A nanobody against a bacterial clan AA aspartic protease

The starting design is a nanobody modelled with its CDR2 and nearby framework against a strand and loop surface of the target, a bacterial clan AA aspartic protease. All structures and binding effects here come from prediction, not laboratory measurement.

Target: MGKVIERVKFTSLFDPNKSIEVEAVIDTGATMVVLPQNLVDELGLKKVREVKVRYANNATEVKSIYGVVTIEIKGRTGNFDVLAEAEGSQPLIGQVVLEVLDLVVDPKTRTLIPNPRSPDMPMIEIL

Starting nanobody: QVQLQESGGGLVQPGGSLRLSCAASGSIRSVNSVGWYRQAPGKQREPVAISLFYGSKRYAEPVKGRFTISRDNAQNKVYLQMNSLKPEDTAVYYCWLQRPGYSPESWGQGTQVTVSS

Numbering runs sequentially along each chain, without an antibody scheme. The binder's Pro47, Ile50 and Ala60 gather around target Phe14, while its Ser33 and Gln98 hydrogen-bond to target Asn79. Binder Tyr54 and Arg58 engage target Asp81, and binder Phe53 rests against the target helix at Val96 and Val100. Each step edits the baseline, the best design so far.

Lysine in place of Ser33, in CDR1, leaves the predicted hold on the target far looser. Serine hydrogen-bonds to target Asn79, whereas the lysine variant cannot be docked reliably. A long, charged side chain probably does not fit there.

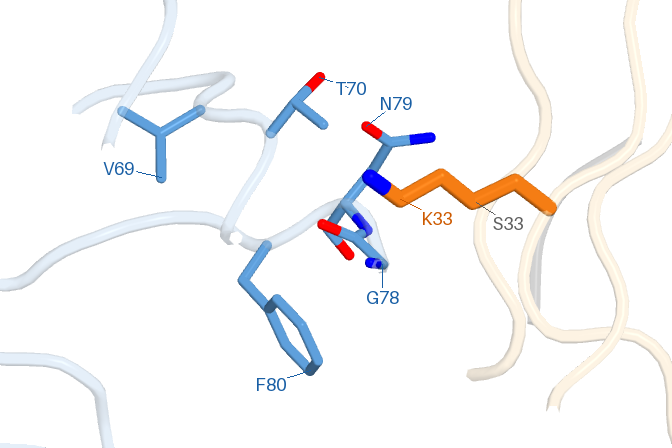
Lysine replacing Ser33, overlaid on the earlier pose near target Gly78, Asn79 and Phe80, with the old side chain gray, the new one orange and target residues blue. Here and below, any dashes link polar atoms that lie close in one sampled model; a bond that most other predictions lack is treated as absent in the text.

What lysine in place of Leu52, in CDR2, and valine in place of Pro100, in CDR3, do to predicted binding is weaken it greatly. The original residues lie against target Asn79 and Leu101, respectively. The variant has no trustworthy placement, and either edit could be responsible.

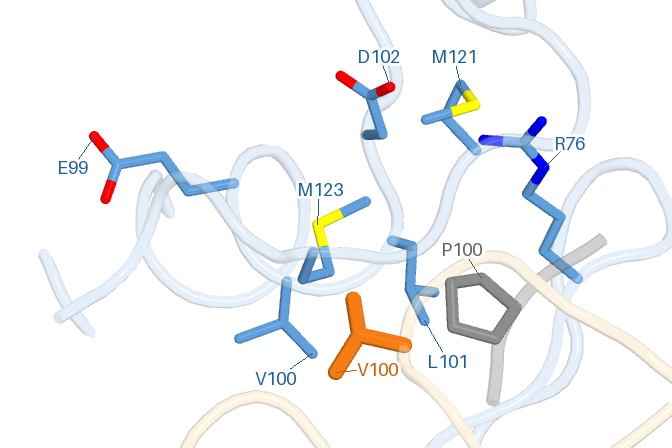
Valine replacing Pro100, overlaid on the earlier pose near target Glu99, Val100 and Leu101.

Valine in place of Leu52 with methionine in place of Arg58, also in CDR2, appears neutral in the model. Valine keeps target Asn79 and adds Val68. Methionine retains arginine's contacts with target Phe14, Val48 and Val68, shedding both a salt bridge to Asp81 and a like charge near Arg49. Those changes may cancel, and the baseline stays.

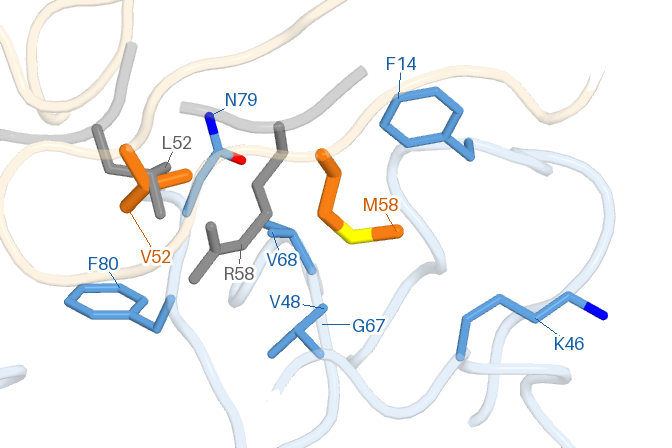
Valine replacing Leu52 and methionine replacing Arg58, near target Phe14, Val48, Val68 and Asn79.

Asparagine in place of Ser33 and methionine in place of Tyr59, in CDR2, loosen the computed hold severely. The hydrogen bond to target Asn79 fades to a glancing contact, while position 59 only brushes target Phe14 with either residue. Position 33 is the likelier culprit, though this step does not isolate it.

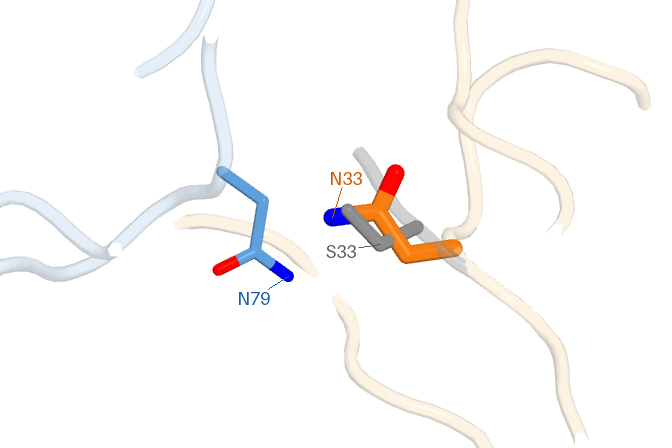
Asparagine replacing Ser33, beside target Asn79.

The predicted effect of asparagine in place of Arg58 is to strengthen binding. It stays against target Phe14, Val48 and Val68 and trades the Asp81 salt bridge for a hydrogen bond, while binder Ser56 gains a bond to target Arg49. A neutral amide may suit this spot because it can bond to the acid without repelling the nearby arginine. This becomes the baseline.

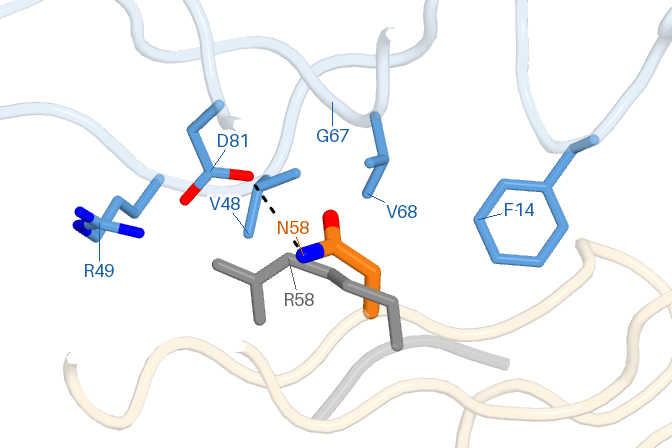
Asparagine replacing Arg58, among target Phe14, Val48, Arg49, Val68 and Asp81.

Leucine in place of Gln98 and arginine in place of Pro100, both in CDR3, appear to boost modelled binding. Leucine gives up the hydrogen bond to target Asn79 and settles against Gly78. Arginine keeps proline's contact with target Val100, loses Ile124 and bonds to the backbone of Glu99. Binder Gly101 also forms a backbone bond with target Val100. Together the edits seem to anchor CDR3 on the helix, and both carry forward.

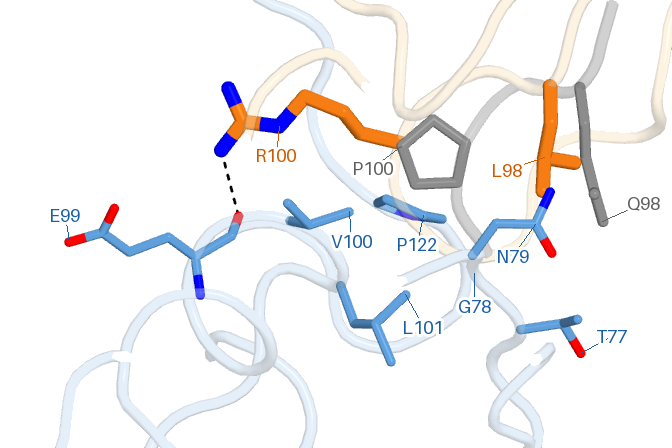
Leucine replacing Gln98 and arginine replacing Pro100, near target Gly78, Asn79, Glu99 and Val100.

Histidine in place of Leu52 leaves the predicted grip much looser. Leucine by now spans target Val68, Asn79, Phe80 and Asp81. Histidine hydrogen-bonds to Asp81 but lets go of Val68 and Asn79, suggesting that a polar bond cannot make up for a nonpolar fit here.

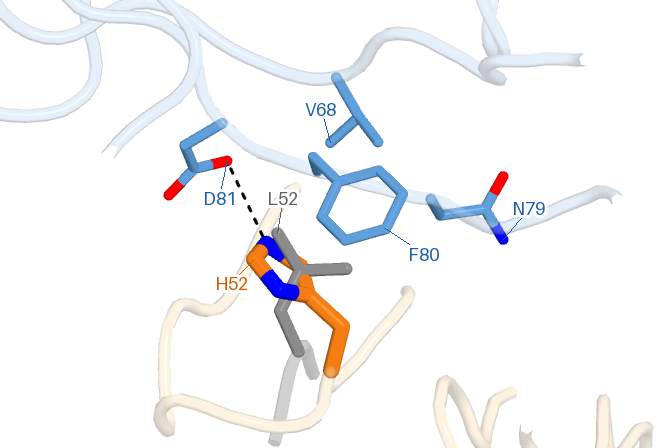
Histidine replacing Leu52, near target Val68, Asn79, Phe80 and Asp81.

What valine in place of Asn32, in CDR1, and isoleucine in place of Arg99, in CDR3, do to computed binding is weaken it. Valine keeps target Val100 but loses Gly78 and cannot reproduce asparagine's bond to the Asn79 backbone. Binder Ser33 loses its Asn79 bond too. Neither residue at position 99 holds a lasting contact, so suspicion falls on CDR1.

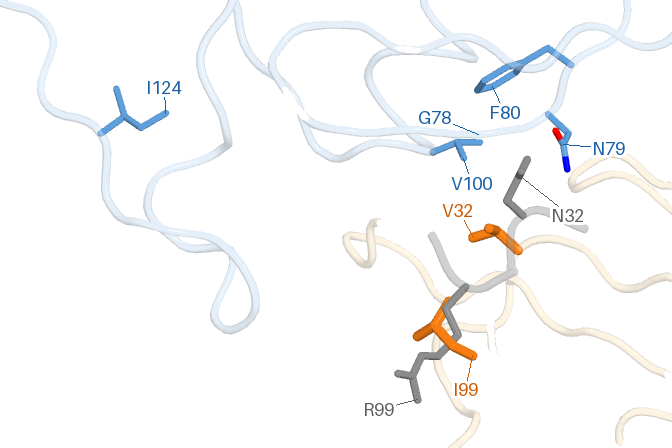
Valine replacing Asn32 and isoleucine replacing Arg99, near target Gly78, Asn79, Val100 and Ile124.

Asparagine in place of Leu52, isoleucine in place of Arg99, glutamate in place of Arg100 and serine in place of Gly101 appear to compromise modelled binding badly. Position 52 now only skims the target strand, and position 99 remains uninvolved. The backbone bonds to target Glu99 and Val100 vanish as serine turns to Thr77. With both CDR2 and CDR3 disturbed, the blame cannot be divided.

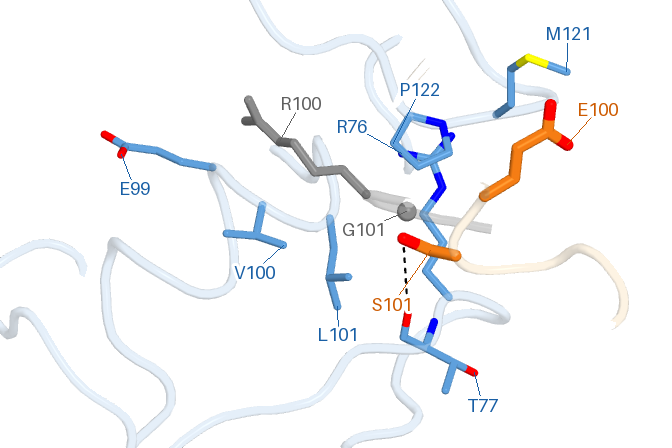
Glutamate replacing Arg100 and serine replacing Gly101, near target Thr77, Glu99, Val100 and Met121.

Tyrosine in place of Leu52 with aspartate in place of Asn58 leaves the predicted hold far weaker. Tyrosine keeps target Val68 and Asn79 but loses Phe80 and Asp81. Aspartate still meets target Phe14 and Val68, yet brings a negative charge close to Asp81. Poor fit and repulsion could both contribute.

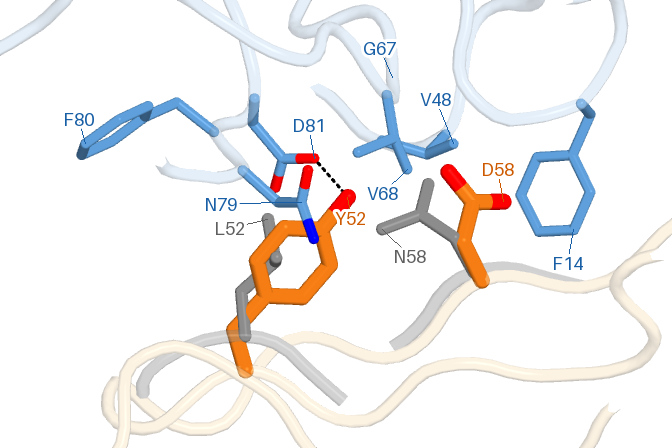
Tyrosine replacing Leu52 and aspartate replacing Asn58, near target Phe14, Val68, Phe80 and Asp81.

The computed effect of threonine in place of Ser33, glycine in place of Leu52, lysine in place of Tyr54 and tryptophan in place of Tyr59 is a steep drop in binding. No dependable binding mode emerges. These edits disturb the bond to target Asn79, remove leucine's side chain and take an aromatic ring off target Val96, so no single cause can be named.

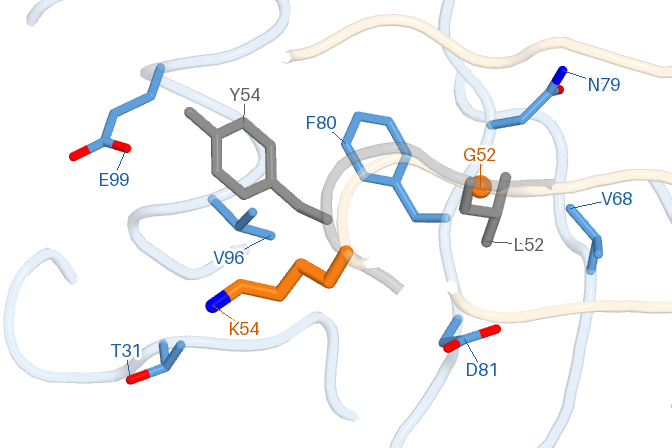
Glycine replacing Leu52 and lysine replacing Tyr54, overlaid on the earlier pose near target Val68, Asn79, Phe80 and Val96.

Isoleucine in place of Tyr102, in CDR3, appears to make little difference to predicted binding. Tyrosine lies against target Gly75 and Arg76, and isoleucine keeps only Arg76. The ring seems dispensable, but the baseline is unchanged.

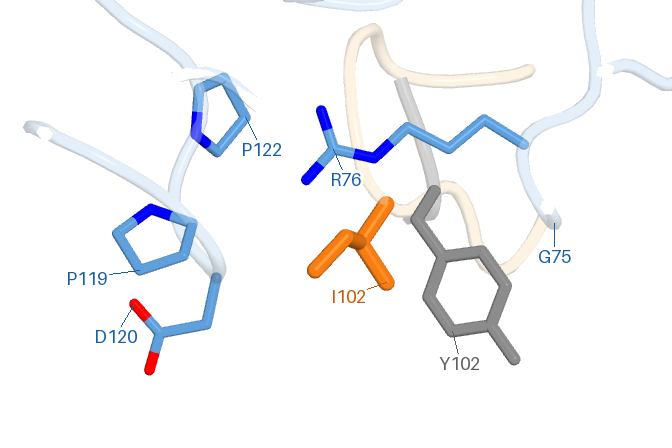
Isoleucine replacing Tyr102, beside target Gly75 and Arg76.

Arginine in place of Leu52 loosens the modelled hold drastically, and the binder finds no convincing position. Although target Asp81 is nearby, a long, charged side chain probably cannot take over leucine's seat against Val68 and Phe80.

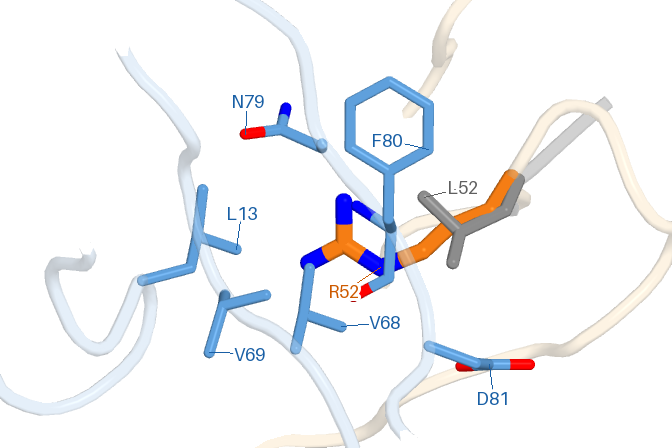
Arginine replacing Leu52, overlaid on the earlier pose near target Val68, Asn79, Phe80 and Asp81.

What isoleucine in place of Lys57, isoleucine in place of Tyr102, glycine in place of Ser103 and arginine in place of Pro104 do to predicted binding is strengthen it. Position 102 exchanges its contacts with target Gly75 and Arg76 for a backbone-to-backbone bond with Thr77, which Gly103 also grazes. Positions 57, in CDR2, and 104, in CDR3, make no persistent contact before or after. Since Ile102 alone was neutral, the gain needs its companions, perhaps because glycine and the loss of proline let the loop bend. All these edits enter the baseline.

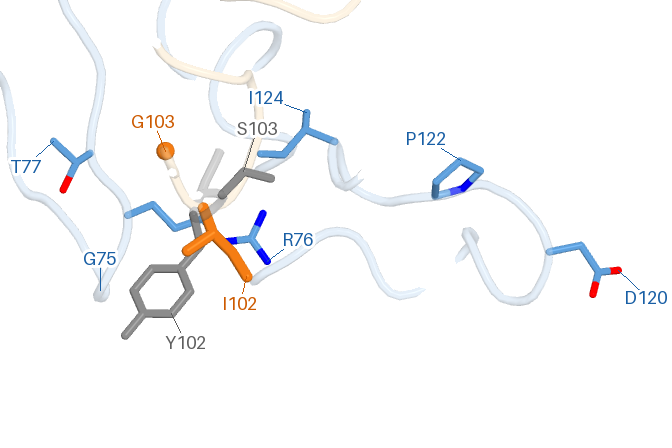
Isoleucine replacing Tyr102 and glycine replacing Ser103, near target Gly75, Arg76 and Thr77.

Phenylalanine in place of Leu52 with leucine in place of Tyr59 appears to compromise computed binding. The ring keeps leucine's target partners and adds Asp81, while position 59 remains marginal. However, the bonds from binder Ser33 to target Asn79 and from binder Ile102 to target Thr77 disappear. The extra bulk may nudge the other loops out of place.

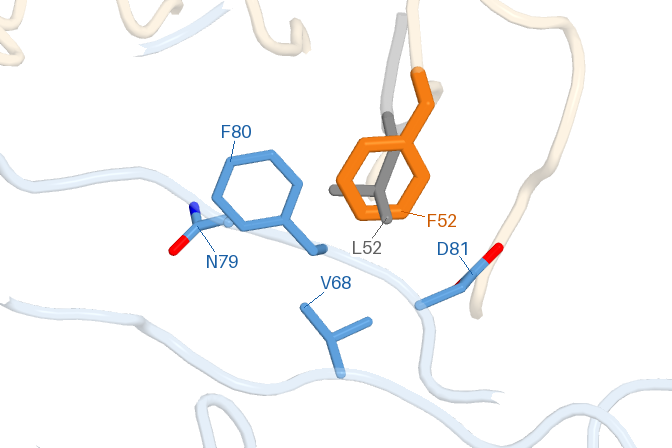
Phenylalanine replacing Leu52, against target Val68, Asn79, Phe80 and Asp81.

Leucine in place of Tyr54, valine in place of Gly55, tyrosine in place of Leu98 and tyrosine in place of Arg100 leave the predicted hold far looser. The binder shifts, and position 54 leaves target Val96 and Val100, with position 55 also out of contact. The new tyrosines reach target Thr77 and Pro122, among others, but the backbone bonds to Glu99 and Val100 are lost. The fresh contacts apparently cannot replace the grip on the helix.

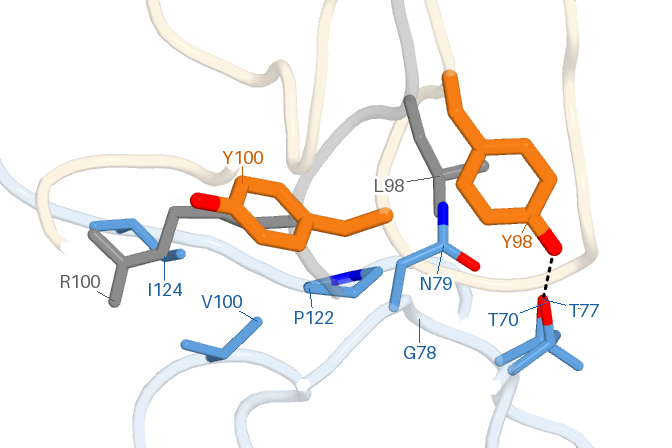
Tyrosines replacing Leu98 and Arg100, near target Thr77, Asn79, Val100 and Pro122.

The modelled effect of serine in place of Leu52, aspartate in place of Ser56, isoleucine in place of Arg99 and tryptophan in place of Arg104 is much weaker binding. Serine all but loses the target strand. Aspartate gains a salt bridge with target Arg49 but puts a like charge beside Asp81, where Ser56 had hydrogen-bonded. Isoleucine and tryptophan pick up target Ile124 and Met121, which seemingly cannot offset the CDR2 losses.

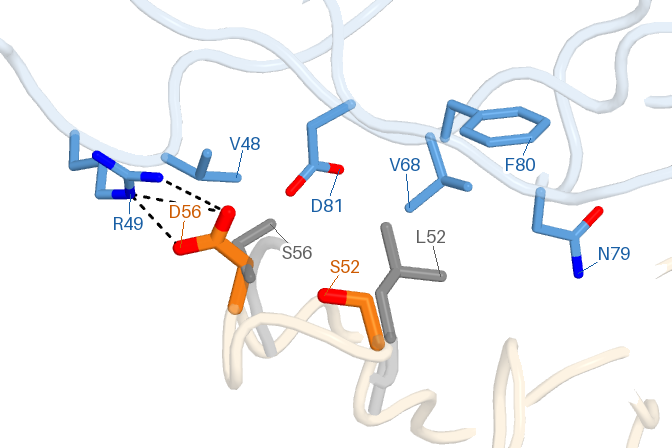
Serine replacing Leu52 and aspartate replacing Ser56, near target Arg49, Val68, Phe80 and Asp81.

The best design carries Ile57, Asn58, Leu98, Arg100, Ile102, Gly103 and Arg104. It is predicted to bind far better than the start, with a confidently modelled interface.

Final nanobody: QVQLQESGGGLVQPGGSLRLSCAASGSIRSVNSVGWYRQAPGKQREPVAISLFYGSINYAEPVKGRFTISRDNAQNKVYLQMNSLKPEDTAVYYCWLLRRGIGRESWGQGTQVTVSS

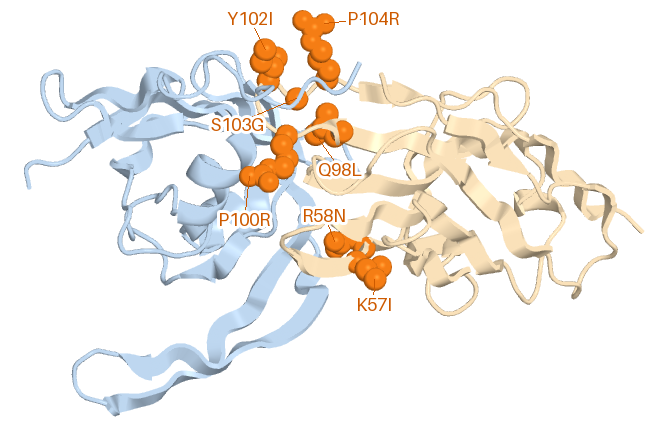
The final complex, with the target pale blue, the binder pale orange and side chains that differ from the start as orange spheres.

On this target, the predictions favor a medium-sized aliphatic side chain at binder position 52, against target Val68, Asn79 and Phe80. Leucine serves best and valine was tolerated alongside another edit, whereas every variant with a charged, polar, aromatic or tiny residue there fared worse. They also favor keeping Asn32 and the small Ser33 bonded to target Asn79, and Tyr54 against target Val96 and Val100. Near target Phe14, the binder retains nonpolar Pro47, Ile50 and Ala60, though these were never varied.

Between target Arg49 and Asp81, the predictions prefer neutral polar residues, the binder's Ser56 and Asn58. Aspartate at either position looks best avoided, although it was only tried with other edits. In CDR3 they favor Leu98 paired with Arg100, and a loop able to make backbone bonds with target Thr77, Glu99 and Val100. Bulk that adds contacts at the cost of those bonds is predicted to be a poor trade.